Student: The target is a YgiT-type zinc finger domain-containing protein from Chloroflexota.

Target sequence: MKNCSFCQGAVESAHIEHVHRWQGRLYILRNVPVEVCNQCGEVYFTPQALKSMDAIVMGKEEPQEYREVPVYTL

Starting binder: SGFGEFDSDAEARAAIDRVQARIRRNNPDAEFLVTERTDADGVTEYTVFVLDANGDPLAVVAQVYADPRNQ

Modelled complex:
């Protein structure tokens, strides 16, 4: 991806921490490769990154740690 | 990016329409692939890809959820 789909600005590669939702659970994924627009800040997952994230959350790889996430109703 | 959780399929699809319209403002010929999968709890995940010139998925531009249990 050379240009942002929203604003046409230049995109560059980066790595982020992402909270991924799957089957009612939240997964903190570190070092996720993304494309980021330099102009508007929009963040894009490549299809390969999405596939890798899904494989981790559906697979047998043990997490490094677990964190509790409080839940509230307004 | 257009991420969110909605109480109905209609609201989730409306959010997808808004993302596609935003992209088309500067990319009027943009094409998309929308995939969906529903889990055991009845929650549907929509993933929206923008396509390249060959019609292949280029990037995820939105991921939204319809959760009918969330009233």
């Amino acid at each position: 991806m050379k240009n942002c789909s929203f604003c046409q600005g230049a995109v560059e590669s980066a790595h982020i921490e992402h909270v991924h939702r799957w089957q009612g659970r939240l997964y903190i994924l570190r070092n996720v490769p993304v494309e980021v627009c330099n102009q508007c800040g929009e963040v894009y997952f490549t299809p390969q990154a999405l596939k890798s994230m899904d494989a981790i959350v559906m697979g047998k790889e043990e997490p490094q740690e677990y964190r509790e996430v409080p839940v509230y109703t307004l | 990016s257009g991420f969110g959780e909605f109480d109905s399929d209609a609201e989730a699809r409306a959010a997808i329409d808004r993302v596609q319209a935003r992209i088309r403002r500067n990319n009027p010929d943009a094409e998309f692939l929308v995939t969906e999968r529903t889990d055991a709890d009845g929650v549907t995940e929509y993933t929206v890809f923008v396509l390249d010139a060959n019609g292949d998925p280029l990037a995820v531009v939105a991921q939204v959820y319809a959760d009918p249990r969330n009233q």

All structures and binding effects here are computed predictions, with no experimental measurement behind them.

With N27Q and D39E in the binder, is binding tightened or loosened?

Tutor: Tightened, by the predictions. At binder position 39, in strand 2, aspartate only rests against target Q23. Glutamate adds a salt bridge to target R21 and hydrogen bonds to the Q23 and G24 backbones, plausibly through its longer reach. Binder Q27, in a loop, keeps the hydrogen bond to target S5 but now just leans on Q8. Neither change is tested alone, and both enter the parent sequence.

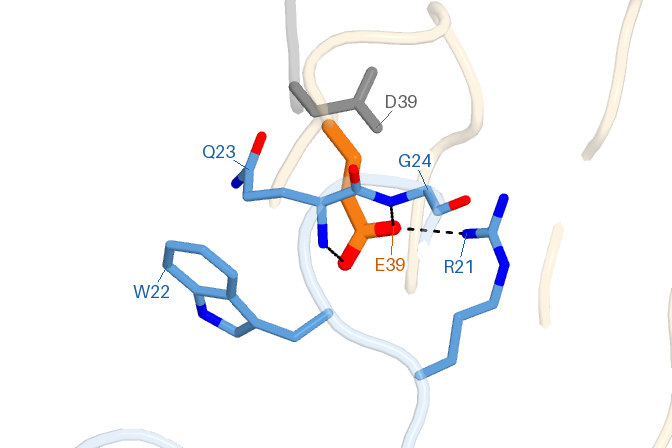
Binder change D39E, with the old side chain gray, the new one orange, and target R21, W22, Q23 and G24 blue. Dashes in these pictures mark polar contacts in a single prediction; the text goes by what most predictions agree on, which may be fewer bonds.

Student: How would you describe the impact of E39L and P57Y?

Tutor: Strongly negative, the predictions suggest. No reliable bound arrangement emerges, so the new contacts are unknown. Leucine cannot form the salt bridge to target R21, and tyrosine replaces a loop proline beside target P47. Either could matter.

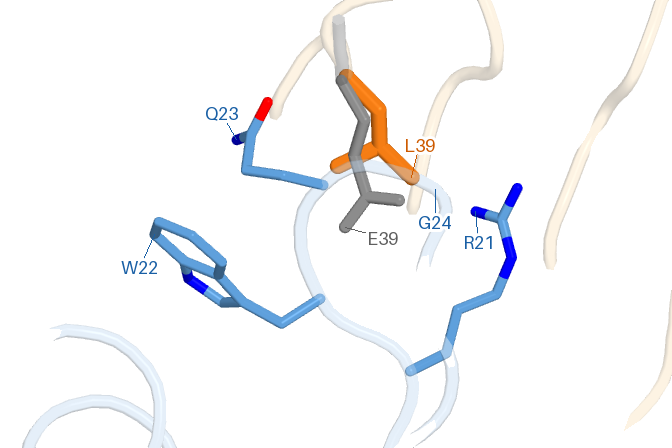
E39L overlaid on the parent's pose, near target R21, W22, Q23 and G24.

Student: What do I23N, N26A and Q27N do to affinity?

Tutor: They lower predicted affinity sharply. In helix 1, binder N23 hydrogen-bonds to target S5 but loses isoleucine's contact with F6. Binder A26 touches F6 without bonding to its backbone, and N27 loses the bond to the S5 backbone. This target loop seems to need both nonpolar cover and backbone partners.

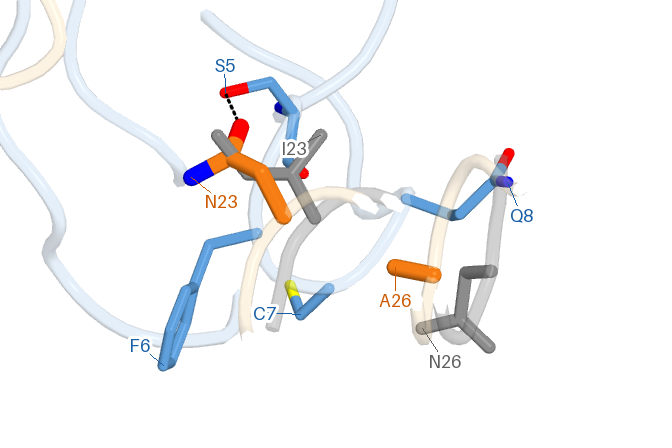
N26A and I23N beside target S5, F6, C7 and Q8.

Student: Which way do I23V, E39K and A40D shift affinity?

Tutor: Downward; it is expected to drop. Binder V23 still meets target S5 and F6. Binder K39 lies against target W22 and Q23 without glutamate's polar links, and loop residue D40 loses the backbone bond to Q23. Lysine's positive charge probably suits target R21 poorly.

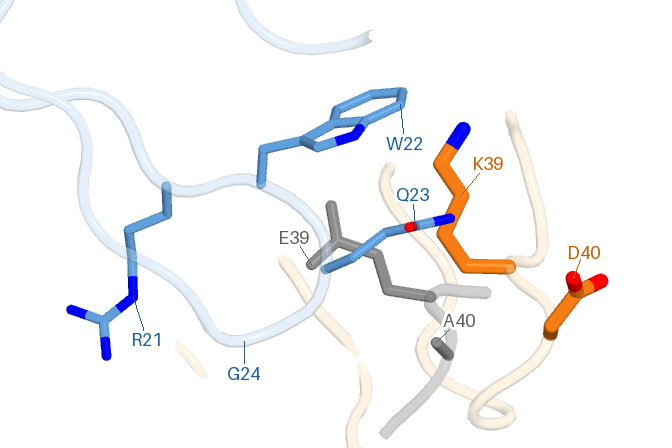
E39K and A40D near target R21, W22, Q23 and G24.

Student: Would skipping the variant with Q27N, E39D and V50K mean missing a better binder?

Tutor: No, predicted binding declines. This undoes both earlier changes, and the shorter binder D39 loses the links to target R21 and the Q23 and G24 backbones. Binder position 50, in strand 3, only grazes target S5 with either side chain, so the reversal is the likelier explanation.

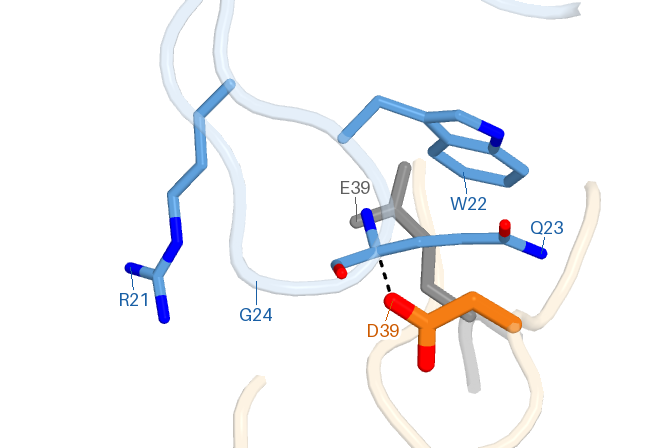
E39D beside target R21, W22, Q23 and G24.

Student: Do Q27H and E39Y tighten or loosen binding?

Tutor: They loosen it greatly, as modelled. Binder H27 hydrogen-bonds to the backbone of target C4 instead of S5. Binder Y39 rests on target W22 and Q23, but the salt bridge and backbone bonds are gone, and aromatic contact apparently does not compensate.

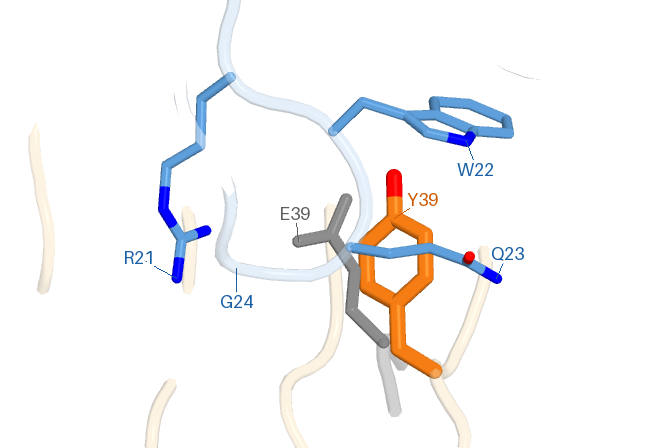
E39Y with target R21, W22, Q23 and G24.

Student: What is the impact of S1T, F3G and V43A in the binder?

Tutor: Positive, according to the predictions. Where serine only brushed the target, binder T1 bonds through its backbone to target E42 and V43 and sits against F45, perhaps helped by its extra methyl group. Binder position 3 has no stable contact before or after, and binder A43 largely lets go of target R21. A better anchored chain end may explain the gain, though no change is isolated. All three join the parent sequence.

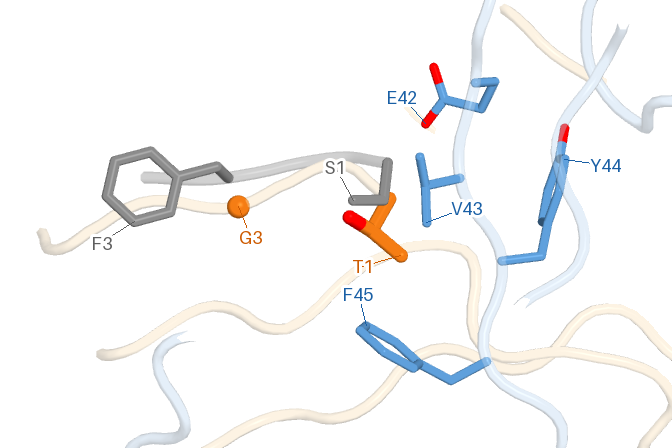
S1T and F3G with target E42, V43, Y44 and F45.

Student: What do D41N, T44V and A59Y do to affinity?

Tutor: They raise predicted affinity. In strand 4, binder A59 touched target M1 and Y44, whereas tyrosine spreads across E35, Y44 and T46. That broader coverage may outweigh the salt bridge to target R21 that binder loop residue 41 gives up. Binder position 44 stays off the interface. The parent sequence takes all three changes.

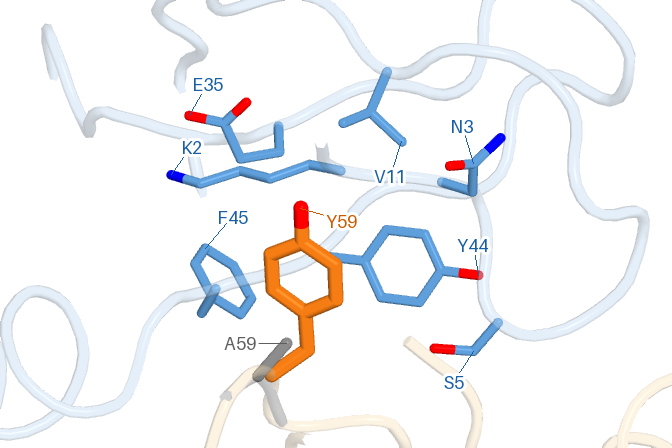
A59Y among target residues including E35, Y44 and F45.

Student: Predict the direction in which E39Y and Y65E shift affinity.

Tutor: Steeply downward, by computation. Binder Y39 still touches target Q23 but loses the links to R21 and G24. In strand 4, binder Y65 lay against target R21, while glutamate hardly reaches it. An opposite charge nearby is seemingly no substitute for a well placed one.

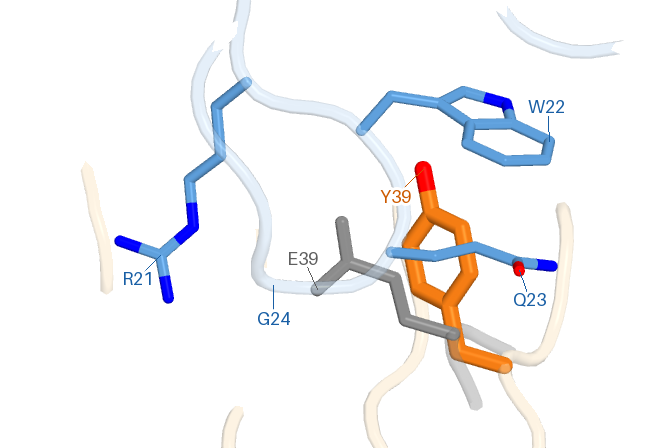
E39Y next to target R21, W22, Q23 and G24.

Student: If I left out V60I with Y65M, would I miss a better binder?

Tutor: No, modelled binding is far weaker. Binder I60, in strand 4, keeps the backbone pairing with target F45 and the contacts with F45 and L50, and binder M65 still meets target R21. Binder F49 loses touch with target L50, which could reflect crowding, but the contacts do not explain so large a fall.

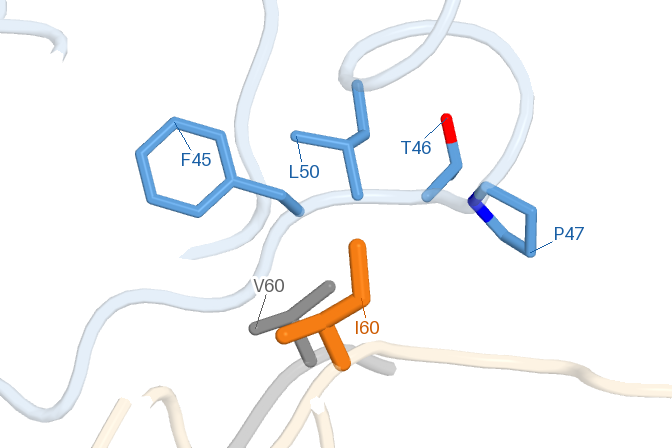
V60I beside target F45, T46, P47 and L50.

Student: With N26Q and E39D, is binding tighter or looser?

Tutor: Much looser, in the prediction. Binder Q26 touches target F6 but no longer bonds to its backbone, and binder D39 loses target R21 and G24. Each change keeps the functional group and alters length by one carbon, which suggests that reach matters.

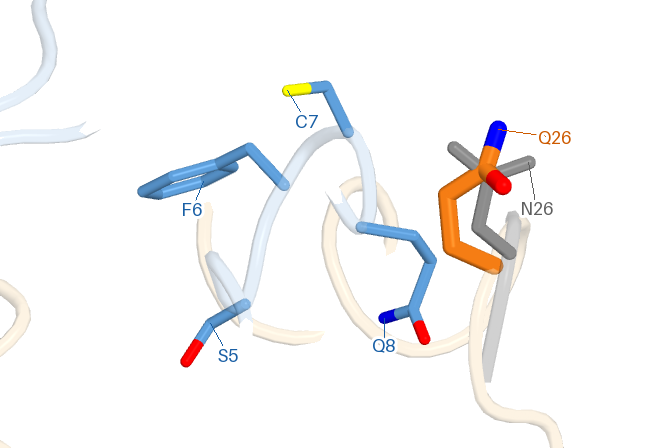
N26Q near target S5, F6, C7 and Q8.

Student: How would you describe the effect of I23L and R37N?

Tutor: The predicted effect is very negative. The binder cannot be placed with confidence, so any reason is tentative. Asparagine removes the charge in strand 2 that paired with target D54, and leucine may fit target S5 and F6 less well than isoleucine.

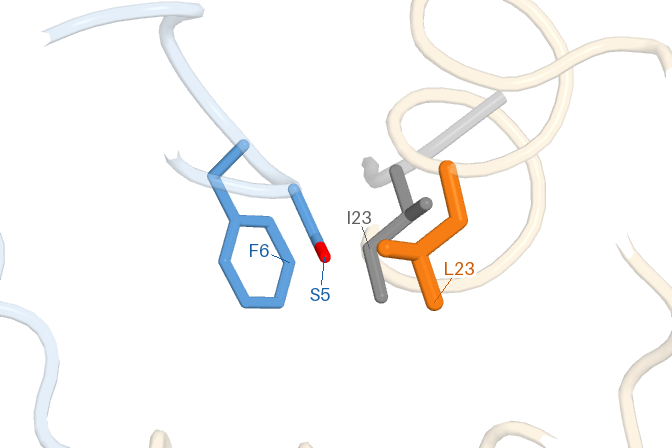
I23L with target S5 and F6.

Student: What happens to affinity with R22Y, F49M and L58F?

Tutor: Computed affinity falls a long way. Binder Y22 keeps the contact with target F6, and binder F58 gains one with target M1. However, M49 in strand 3 holds only target P47, and both it and binder V60 lose L50. Uncovering that leucine may be costly, as may losing binder Q27's bond to target S5.

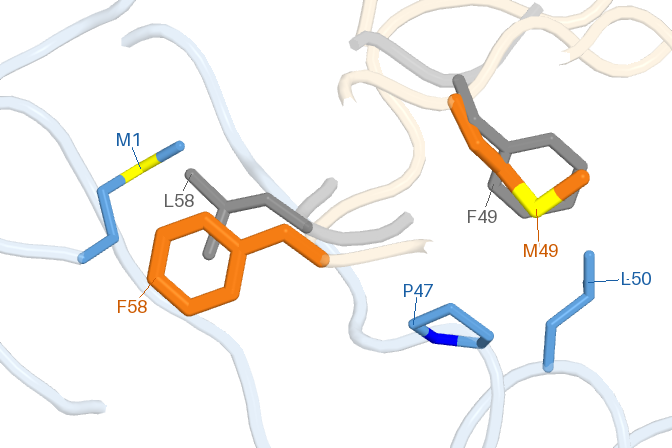
L58F and F49M near target M1, P47 and L50.

Student: In which direction do N41G, L58M and V61D move affinity?

Tutor: Far downward, as predicted, with no trustworthy bound structure. Binder N41 and L58 made only glancing contacts, whereas V61 in strand 4 sat against target Y44. Putting a charge against that ring is the likeliest problem, though this is an inference.

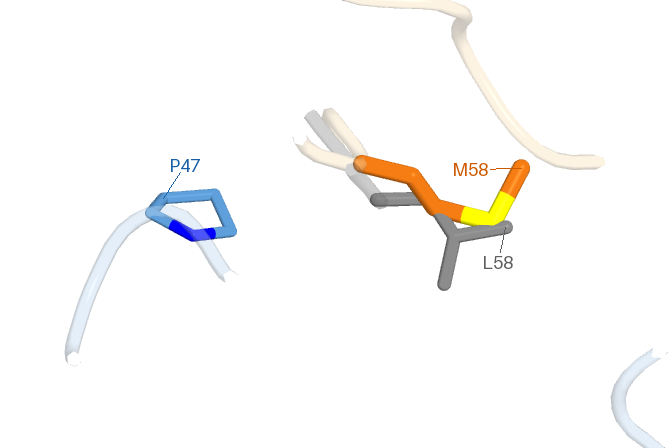
L58M overlaid on the parent's pose, near target P47.

Student: Would passing over T1M, P57M and Y65T cost me a better binder?

Tutor: No, that variant is expected to bind much more weakly. Binder M1 keeps the backbone bonds but lacks threonine's side-chain bond to target V43. Binder position 57 still only skims target P47, and binder T65 even adds a hydrogen bond to target R21. These contacts leave the size of the loss unexplained.

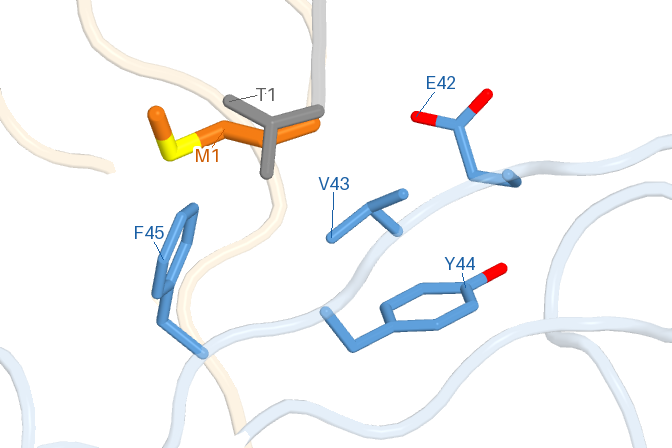
T1M beside target E42, V43, Y44 and F45.

Student: Is binding tightened or loosened by V61Q and Y65W?

Tutor: Greatly loosened, going by the predictions. Binder Q61 stays on target Y44 and adds a hydrogen bond to S5. Binder W65 stays on target R21, which gains a salt bridge from binder D67. The contacts offer no clear cause, although burying a polar amide where valine sat could carry a cost.

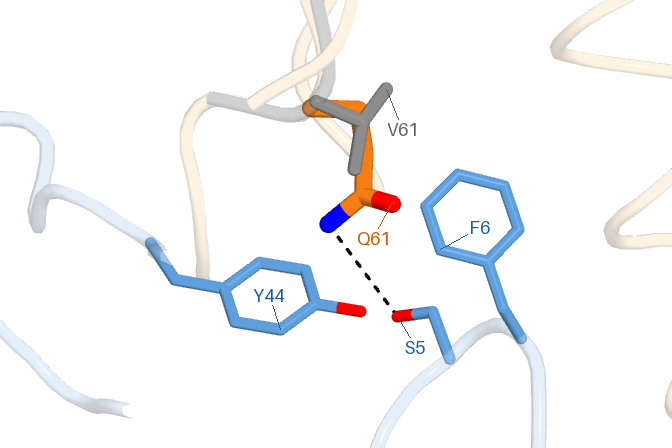
V61Q with target S5, F6 and Y44.

Student: Which design comes out best overall?

Tutor: The one carrying S1T, F3G, N27Q, D39E, D41N, V43A, T44V and A59Y. It is predicted to bind far better than the start, with a confidently modelled interface.

Final binder: TGGGEFDSDAEARAAIDRVQARIRRNQPDAEFLVTERTEANGAVEYTVFVLDANGDPLYVVAQVYADPRNQ

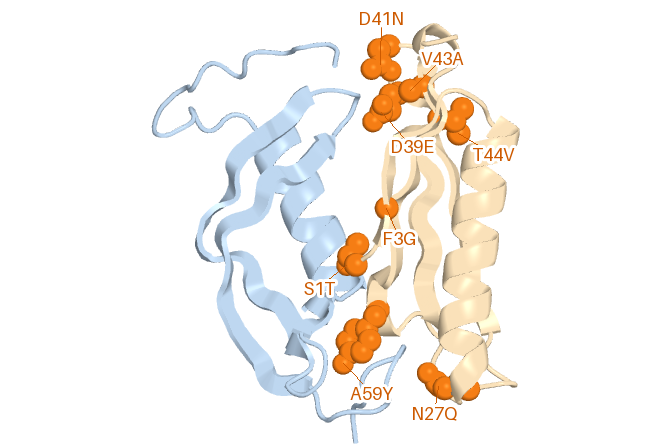
The final complex, with the target pale blue, the binder pale orange, and side chains that differ from the start as orange spheres.

Student: What does this target want from a binder?

Tutor: Changes always come in groups here, so individual preferences are inferred. Around target R21 to G24, the predictions favor glutamate at binder position 39, which has both the charge and the reach, with binder E5 and Y65 also engaging R21.

Along target E42 to L50, they favor backbone pairing from binder T1 and V60, aromatic rings at 49 and 59, and compact nonpolar valines at 60 and 61. Binder R37 supplies a positive partner for target D54.

At target S5 to Q8, they favor binder V19, R22 and I23 covering F6, with amides of matching length, N26 and Q27, bonding to the backbone.

They disfavor variants that shorten, neutralize or reverse the charge of binder E39, put polar groups at 23 or 61, or replace Y65. Even conservative swaps and added hydrogen bonds can accompany much weaker predicted binding.